# Side-chain choices for a nanobody against a helix-turn-helix regulator

The target is a helix-turn-helix transcriptional regulator from Mediterraneibacter.

Target sequence, possibly a single domain: MLEYKSTEQFLHDYRKYLNEKGITNAHVARKMNISPQQLQNIFKKKQLNIIDLKKLCNAIDLEFIIDIKARE

Starting nanobody, numbered sequentially along the chain: QVQLVESGGGLVQAGGSLRLSCAASGYTFSIDSMGWFRQAPGKEREGVAAMYWEDGETLYADSVKGRFTISRDKGKNTVYLQMDSLKPEDTATYYCAALSEDGPYAGKFHWGQGTQVTVSS

Predicted structure:
């Protein structure tokens, strides 16, 4: 399960997941309908918007879920 | 045809160090990543460390983070794994792996023959 705590940690964990599953960057770029360079630009971002997060997850058939809970 | 040649395994006392190397030859396609997996008897093969070839981003299993360091010589298609502070639980066969980015083998790992690392207590 991938968890978002920060953009840097999420992108690192996402790329680790890709490698463990044998999913190439070229495959992800094709699924997102973007160039390989555009994907590399996404991997360098300091912040990701929710649209980019959903697209990254969808590219590898992961469900993107946001859960907001009340504090006690 | 891609060939991966590993070296550097062996027997070492706990707390010791080993350095693995792996050179890829015969590559006619782009490399997505190179690195190491390991498998102990009766266990599933697990990723240890890897490096993405285009931008040099490194990946580590949590169990080796801070103790193992992956590095490369991009011009020689060679990766190195410096293994420090070795523990008995690091005992395994270590396999070099390269992931093809494109061509007829896109998305497939190429594997070395494996090198044994044994860490005694």
């Amino acid at each position: 399960m991938l968890e978002y705590k920060s953009t840097e940690q999420f992108l690192h964990d996402y790329r680790k997941y890709l490698n463990e599953k044998g999913i190439t960057n070229a495959h992800v770029a094709r699924k997102m309908n973007i160039s390989p360079q555009q994907l590399q630009n996404i991997f360098k971002k300091k912040q990701l918007n929710i649209i980019d997060l959903k697209k990254l997850c969808n590219a590898i058939d992961l469900e993107f879920i946001i859960d907001i809970k009340a504090r006690e | 045809q891609v060939q991966l040649v590993e070296s550097g395994g062996g027997l070492v006392q706990a707390g010791g160090s080993l350095r693995l190397s792996c050179a890829a030859s015969g590559y006619t396609f782009s490399i997505d990543s190179m690195g190491w997996f390991r498998q102990a008897p009766g266990k599933e093969r697990e990723g240890v460390a890897a490096m993405y070839w285009e931008d040099g981003e490194t990946l580590y299993a949590d169990s080796v983070k801070g103790r193992f360091t992956i590095s490369r010589d991009k011009g020689k298609n060679t990766v190195y794994l410096q293994m420090d502070s070795l523990k008995p639980e690091d005992t395994a066969t270590y396999y070099c792996a390269a992931l093809s980015e494109d061509g007829p083998y896109a998305g497939k790992f190429h594997w070395g023959q494996g090198t044994q690392v044994t860490v005694s207590s």

The structures here are computed rather than measured, so every effect on binding is a prediction.

## 1. What does A50D/D55L do in CDR2?

Prediction: The mutant ranks worse than the starting design, which remains the baseline.

In the baseline, nanobody A50 grazes target N19, and D55 forms a salt bridge with target R15. Leucine cannot pair charges, and aspartate may fit poorly at 50. The model cannot place the mutant reliably, so both explanations are inferences.

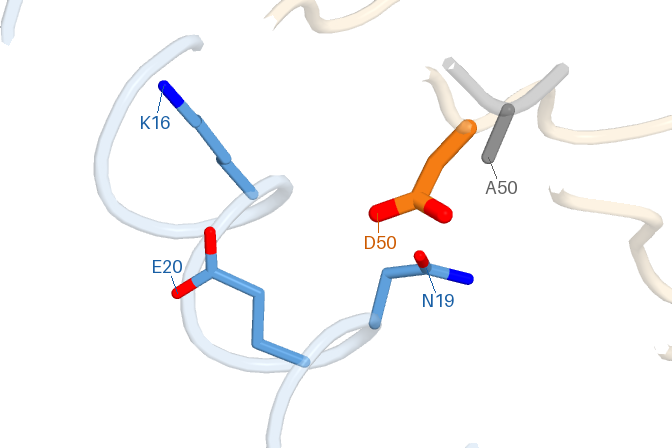
A50D overlaid on the baseline pose near target K16, N19 and E20, with the old side chain gray, the new one orange and target residues blue. Here and below, any dashes link polar atoms that lie close in one sampled model; only those that persist from model to model count as bonds in the text.

## 2. How does S100T/E101D fare in CDR3?

Prediction: The effect is positive, and this mutant becomes the baseline.

Nanobody position 100 only brushes target T24, whether serine or threonine. E101 rested against target A26; D101 keeps that contact, packs against and hydrogen-bonds to T24, and forms a salt bridge with R30. The backbones of nanobody G103 and G107 also gain hydrogen bonds, to target R30 and the G22 backbone respectively. The shorter acid seems to position its charge better, though neither substitution is tested alone.

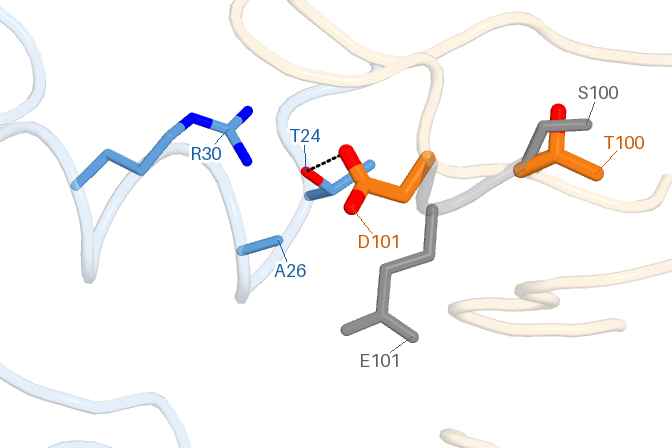
S100T/E101D with target T24, A26 and R30.

## 3. What happens with D55E/G103S?

Prediction: By the model, this mutant is less likely to bind.

Glutamate keeps the charge that nanobody D55 offers target R15 but extends its reach. In CDR3, serine may restrict the backbone shape that lets G103 bond to target R30. With the mutant's pose uncertain, either could be responsible.

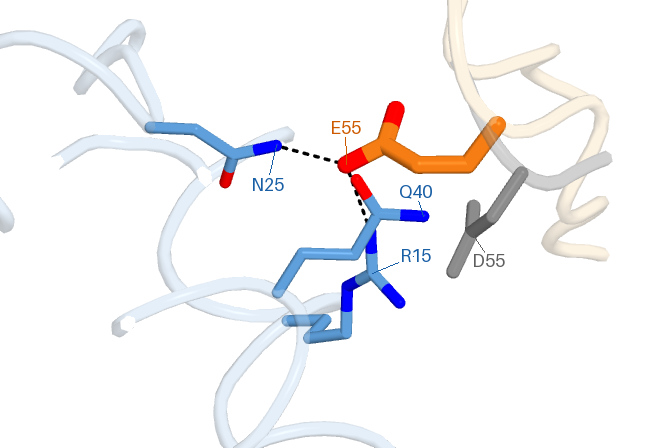
D55E with target R15, N25 and Q40.

## 4. What is the effect of D101Y/G103F?

Prediction: It is strongly negative.

Nanobody D101 and G103 both engage target R30 in the baseline. Two aromatic rings remove the negative charge and add considerable bulk, which probably disrupts this polar patch. No dependable pose emerges to confirm it.

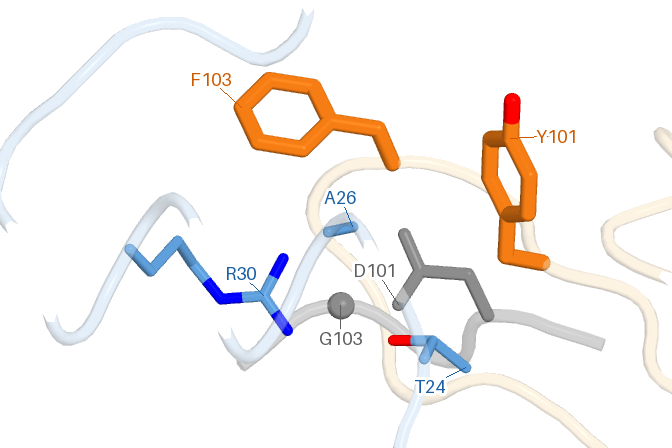
D101Y/G103F overlaid on the baseline pose near target T24, A26 and R30.

## 5. How does A50V/L59N compare?

Prediction: The mutant ranks far below the baseline.

Nanobody L59, in CDR2, lies against R15, K16 and N19 on a target helix. Even these polar residues have methylene groups that leucine can cover, and asparagine is less suited to that job. Valine also adds bulk at 50. The mutant's own contacts are unresolved.

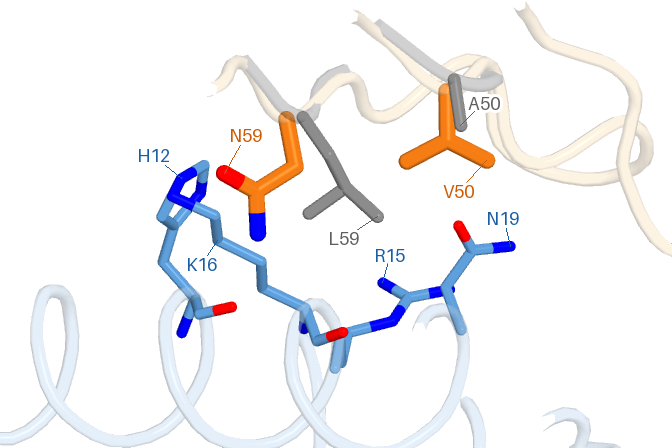
A50V/L59N overlaid on the baseline pose near target H12, R15, K16 and N19.

## 6. What follows from E57H/G107Y?

Prediction: Binding becomes much less likely in the model.

In the baseline, CDR2's E57 hydrogen-bonds to target H12 and leans on R15, while CDR3's G107 bonds backbone to backbone with target G22. Such a close approach may leave no room for tyrosine, but the model finds no clear arrangement, and histidine could contribute too.

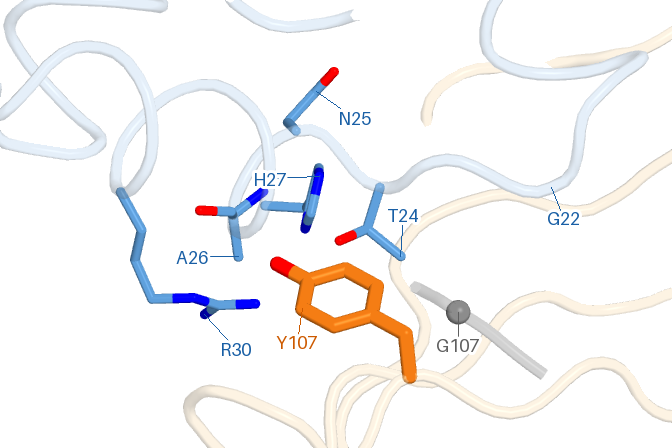
G107Y overlaid on the baseline pose near target G22, T24, N25, A26, H27 and R30.

## 7. What does Y52W change?

Prediction: This single substitution ranks worse.

Y52, in the nanobody's CDR2, both packs against target R15 and hydrogen-bonds to its backbone. Tryptophan stays aromatic, but it is larger and holds its hydrogen-bond donor elsewhere. The pose becomes uncertain, suggesting that aromatic character alone is insufficient.

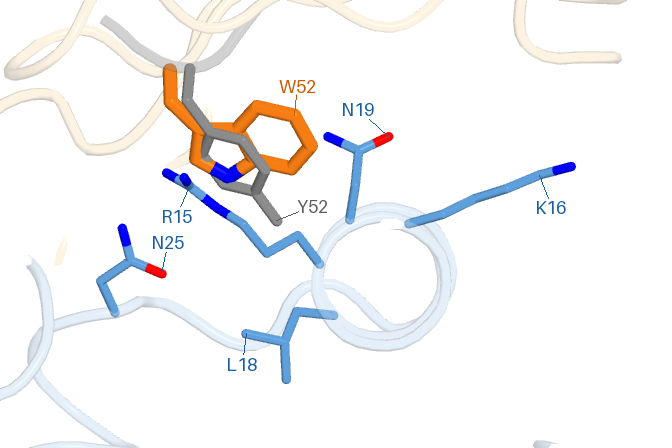
Y52W with target R15, K16, L18, N19 and N25.

## 8. Where does P104D rank?

Prediction: It is about level with the baseline and is not carried forward.

CDR3's P104 skims target H27 and R30, and aspartate makes no persistent contact. Nanobody G103 loses its bond to R30, while A106 gains packing against target I23 and backbone hydrogen bonds to T24. These changes may roughly cancel.

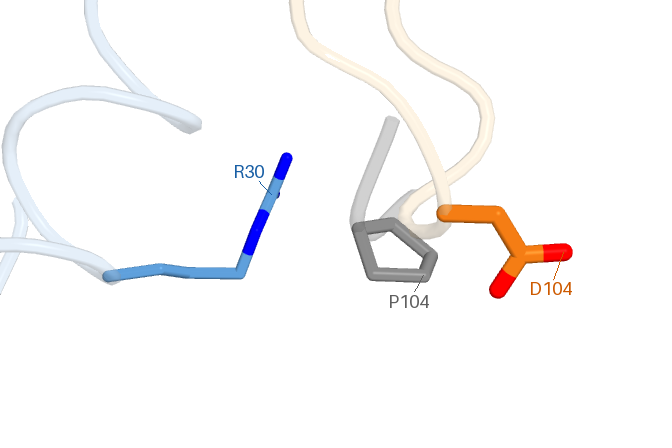
P104D with target R30.

## 9. How does the model judge Y52F/D101E?

Prediction: The effect is negative.

Phenylalanine lacks the hydroxyl that nanobody Y52 offers the target's R15 backbone. Glutamate restores the starting residue at 101, which lacked the salt bridge to target R30. Both are plausible costs, and the poorly defined pose cannot separate them.

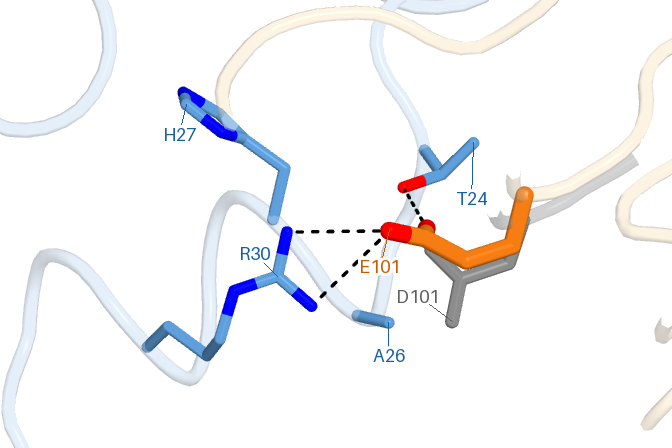
D101E with target T24, A26, H27 and R30.

## 10. What comes of Y52Q/F109Q?

Prediction: The mutant ranks below the baseline.

Nanobody Y52 sits against target R15, and CDR3's F109 against target G22. Glutamine can hydrogen-bond but replaces each flat ring with a flexible chain. Lost packing is one possible cause, though the mutant's placement is too doubtful to tell.

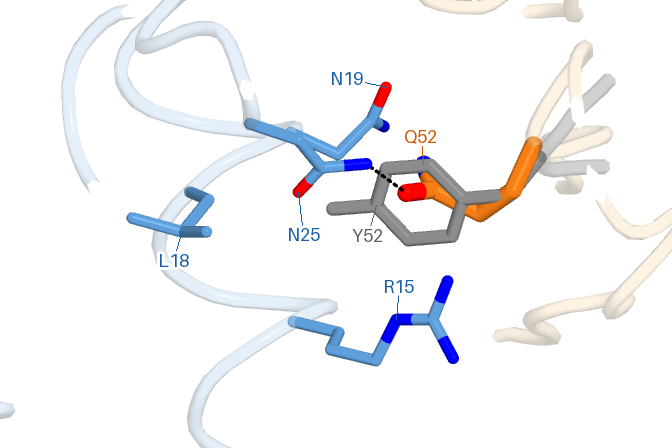
Y52Q with target R15, L18, N19 and N25.

## 11. What does A50L do?

Prediction: By the model, the mutant is far less likely to bind.

Nanobody A50 hardly touches target N19, yet leucine here leaves no reliable pose. Mutants carrying aspartate or valine also rank worse, so the position probably has little spare room. A light contact need not mean a cavity waiting to be filled.

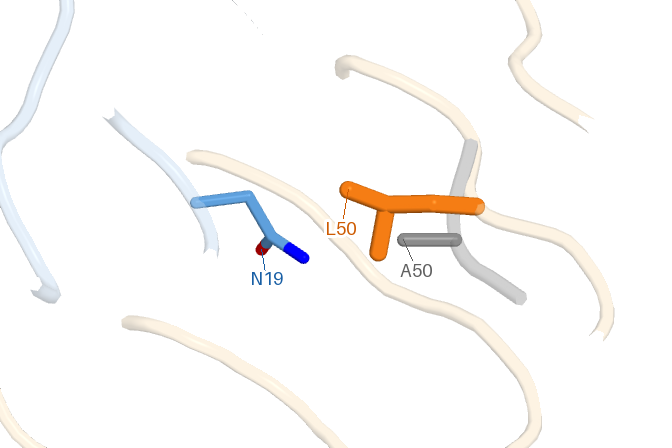
A50L with target N19.

## 12. How does Y52R/D55P fare?

Prediction: It ranks much worse.

Nanobody Y52 and D55 both hold target R15 in the baseline. This pair puts a positive charge beside that arginine, removes its acidic partner and constrains the CDR2 backbone. Any of these could explain why the model cannot settle on a complex.

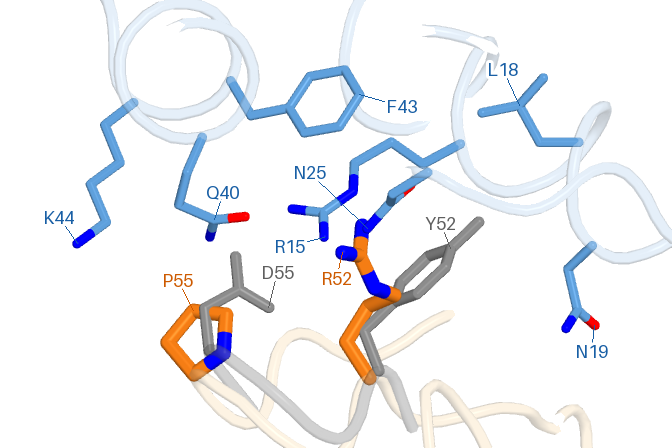
Y52R/D55P overlaid on the baseline pose near target R15, L18, N19, N25, Q40, F43 and K44.

## 13. What is the effect of L59T?

Prediction: The substitution has a large negative effect.

Threonine is shorter and more polar than nanobody L59, and probably cannot cover target R15, K16 and N19 as well. Its contacts cannot be read with confidence, but that interpretation also fits the asparagine mutant.

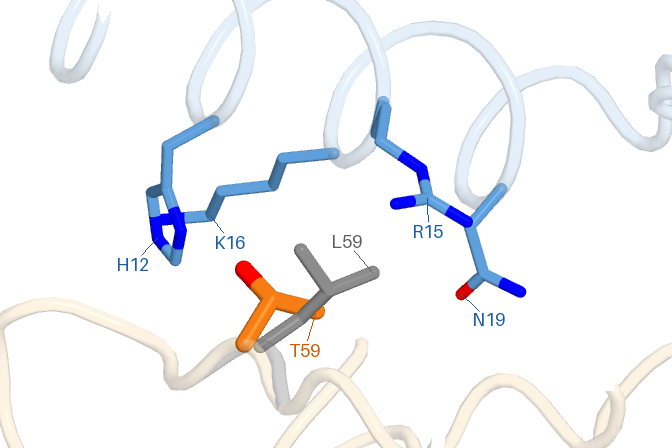
L59T overlaid on the baseline pose near target H12, R15, K16 and N19.

## 14. How does L99M/F109Y compare?

Prediction: Binding is less likely in the model.

In CDR3, L99 packs against the target loop at G22 and T24, and F109 meets G22. Both substitutions are conservative, yet the pose turns unreliable. The contacts do not explain why.

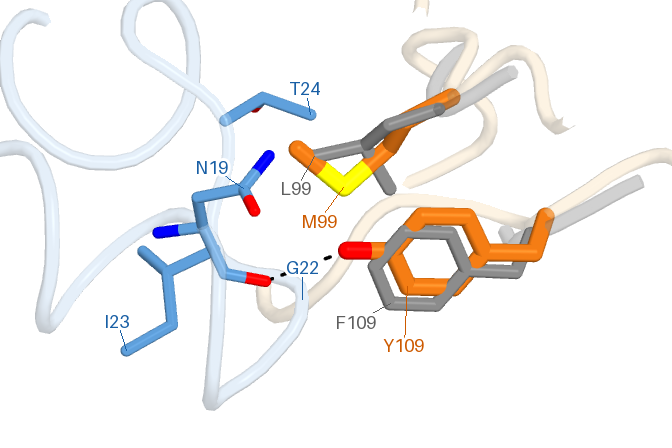
L99M/F109Y with target N19, G22, I23 and T24.

## 15. What happens with Y52N?

Prediction: The mutant falls far below the baseline.

Asparagine is probably too short to reproduce nanobody Y52's packing and hydrogen bond at target R15, and no trustworthy pose results. Every mutant replacing this tyrosine so far ranks worse, consistent with a need for both ring and hydroxyl.

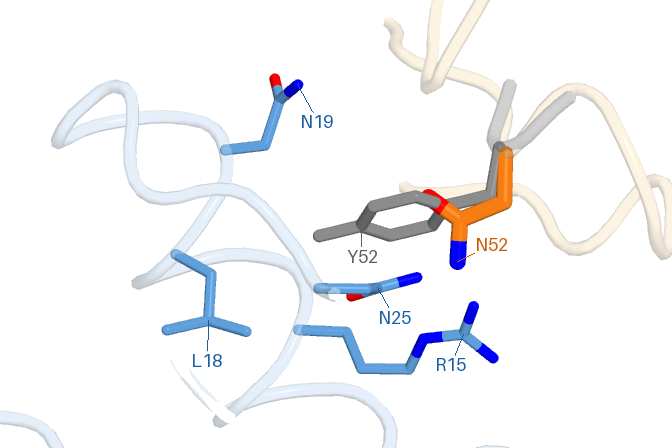
Y52N overlaid on the baseline pose near target R15, L18, N19 and N25.

## 16. What does F109R change?

Prediction: The mutant ranks far better and becomes the baseline.

Nanobody F109 packed against target G22; R109 instead hydrogen-bonds to the backbone of N19, near the end of a target helix. Helix ends often expose carbonyl oxygens, which suit arginine's long, positively charged donor. Glutamine and tyrosine may lack that combination of reach and charge, although both came with another substitution.

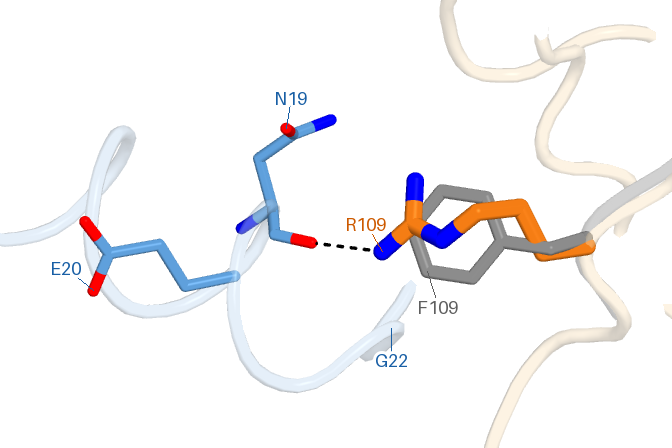
F109R with target N19, E20 and G22.

## 17. Where does E57Y/A106R rank?

Prediction: It ranks better, and both substitutions are kept.

Nanobody Y57 preserves glutamate's hydrogen bond to target H12 and its packing against R15, and adds packing against H12.

In CDR3, A106 only brushed target G22 and H27. R106 lies along I23 and H27, hydrogen-bonds to the I60 backbone and forms a salt bridge with D61. Its own backbone bonds to target T24, while nanobody G107 loses its bond to G22. Arginine's carbon chain and charged tip both seem useful, but the gain cannot be assigned to one substitution.

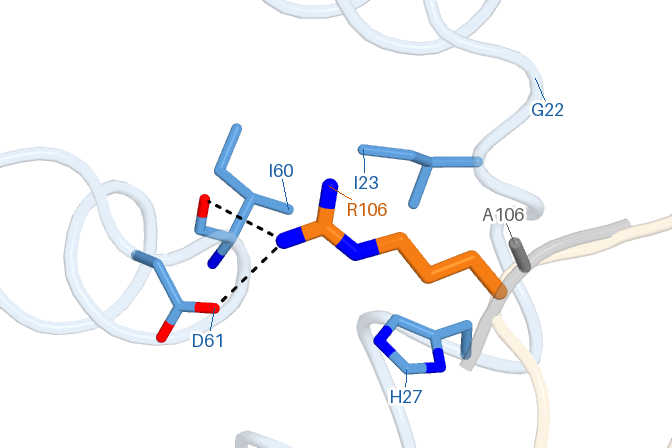
A106R with target G22, I23, H27, I60 and D61.

## What this target wants from a binder

The best design overall carries E57Y/S100T/E101D/A106R/F109R. It ranks far better than the start, and its predicted interface is confident.

Final nanobody: QVQLVESGGGLVQAGGSLRLSCAASGYTFSIDSMGWFRQAPGKEREGVAAMYWEDGYTLYADSVKGRFTISRDKGKNTVYLQMDSLKPEDTATYYCAALTDDGPYRGKRHWGQGTQVTVSS

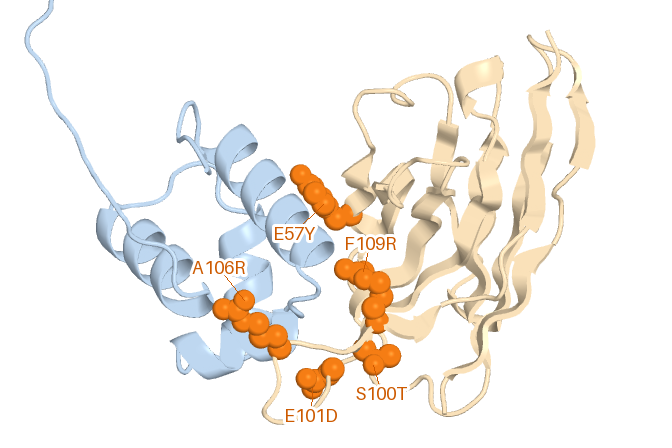
The final complex, with the target pale blue, the nanobody pale orange and side chains that differ from the start as orange spheres.

Along the target helix from H12 to N19, the predictions favor tyrosine at nanobody position 52 and aspartate at 55 to hold R15, with leucine at 59 covering K16 and N19. Tyrosine at 57 suits H12, and position 50 is best left as alanine. Nanobody D32, S33 and Y60 add hydrogen bonds to target N25, N19 and K16 respectively, though none is varied here.

In CDR3, the predictions favor leucine at 99 against target G22 and T24, aspartate at 101 for R30, and long, positive side chains at 106 and 109. Arginine at 106 reaches target D61, and arginine at 109, the clearest single gain, reaches the N19 backbone.

The model argues against enlarging nanobody A50, replacing Y52 or putting a short polar residue at 59. Evidence from paired substitutions also cautions against altering D55, D101, G103 or G107.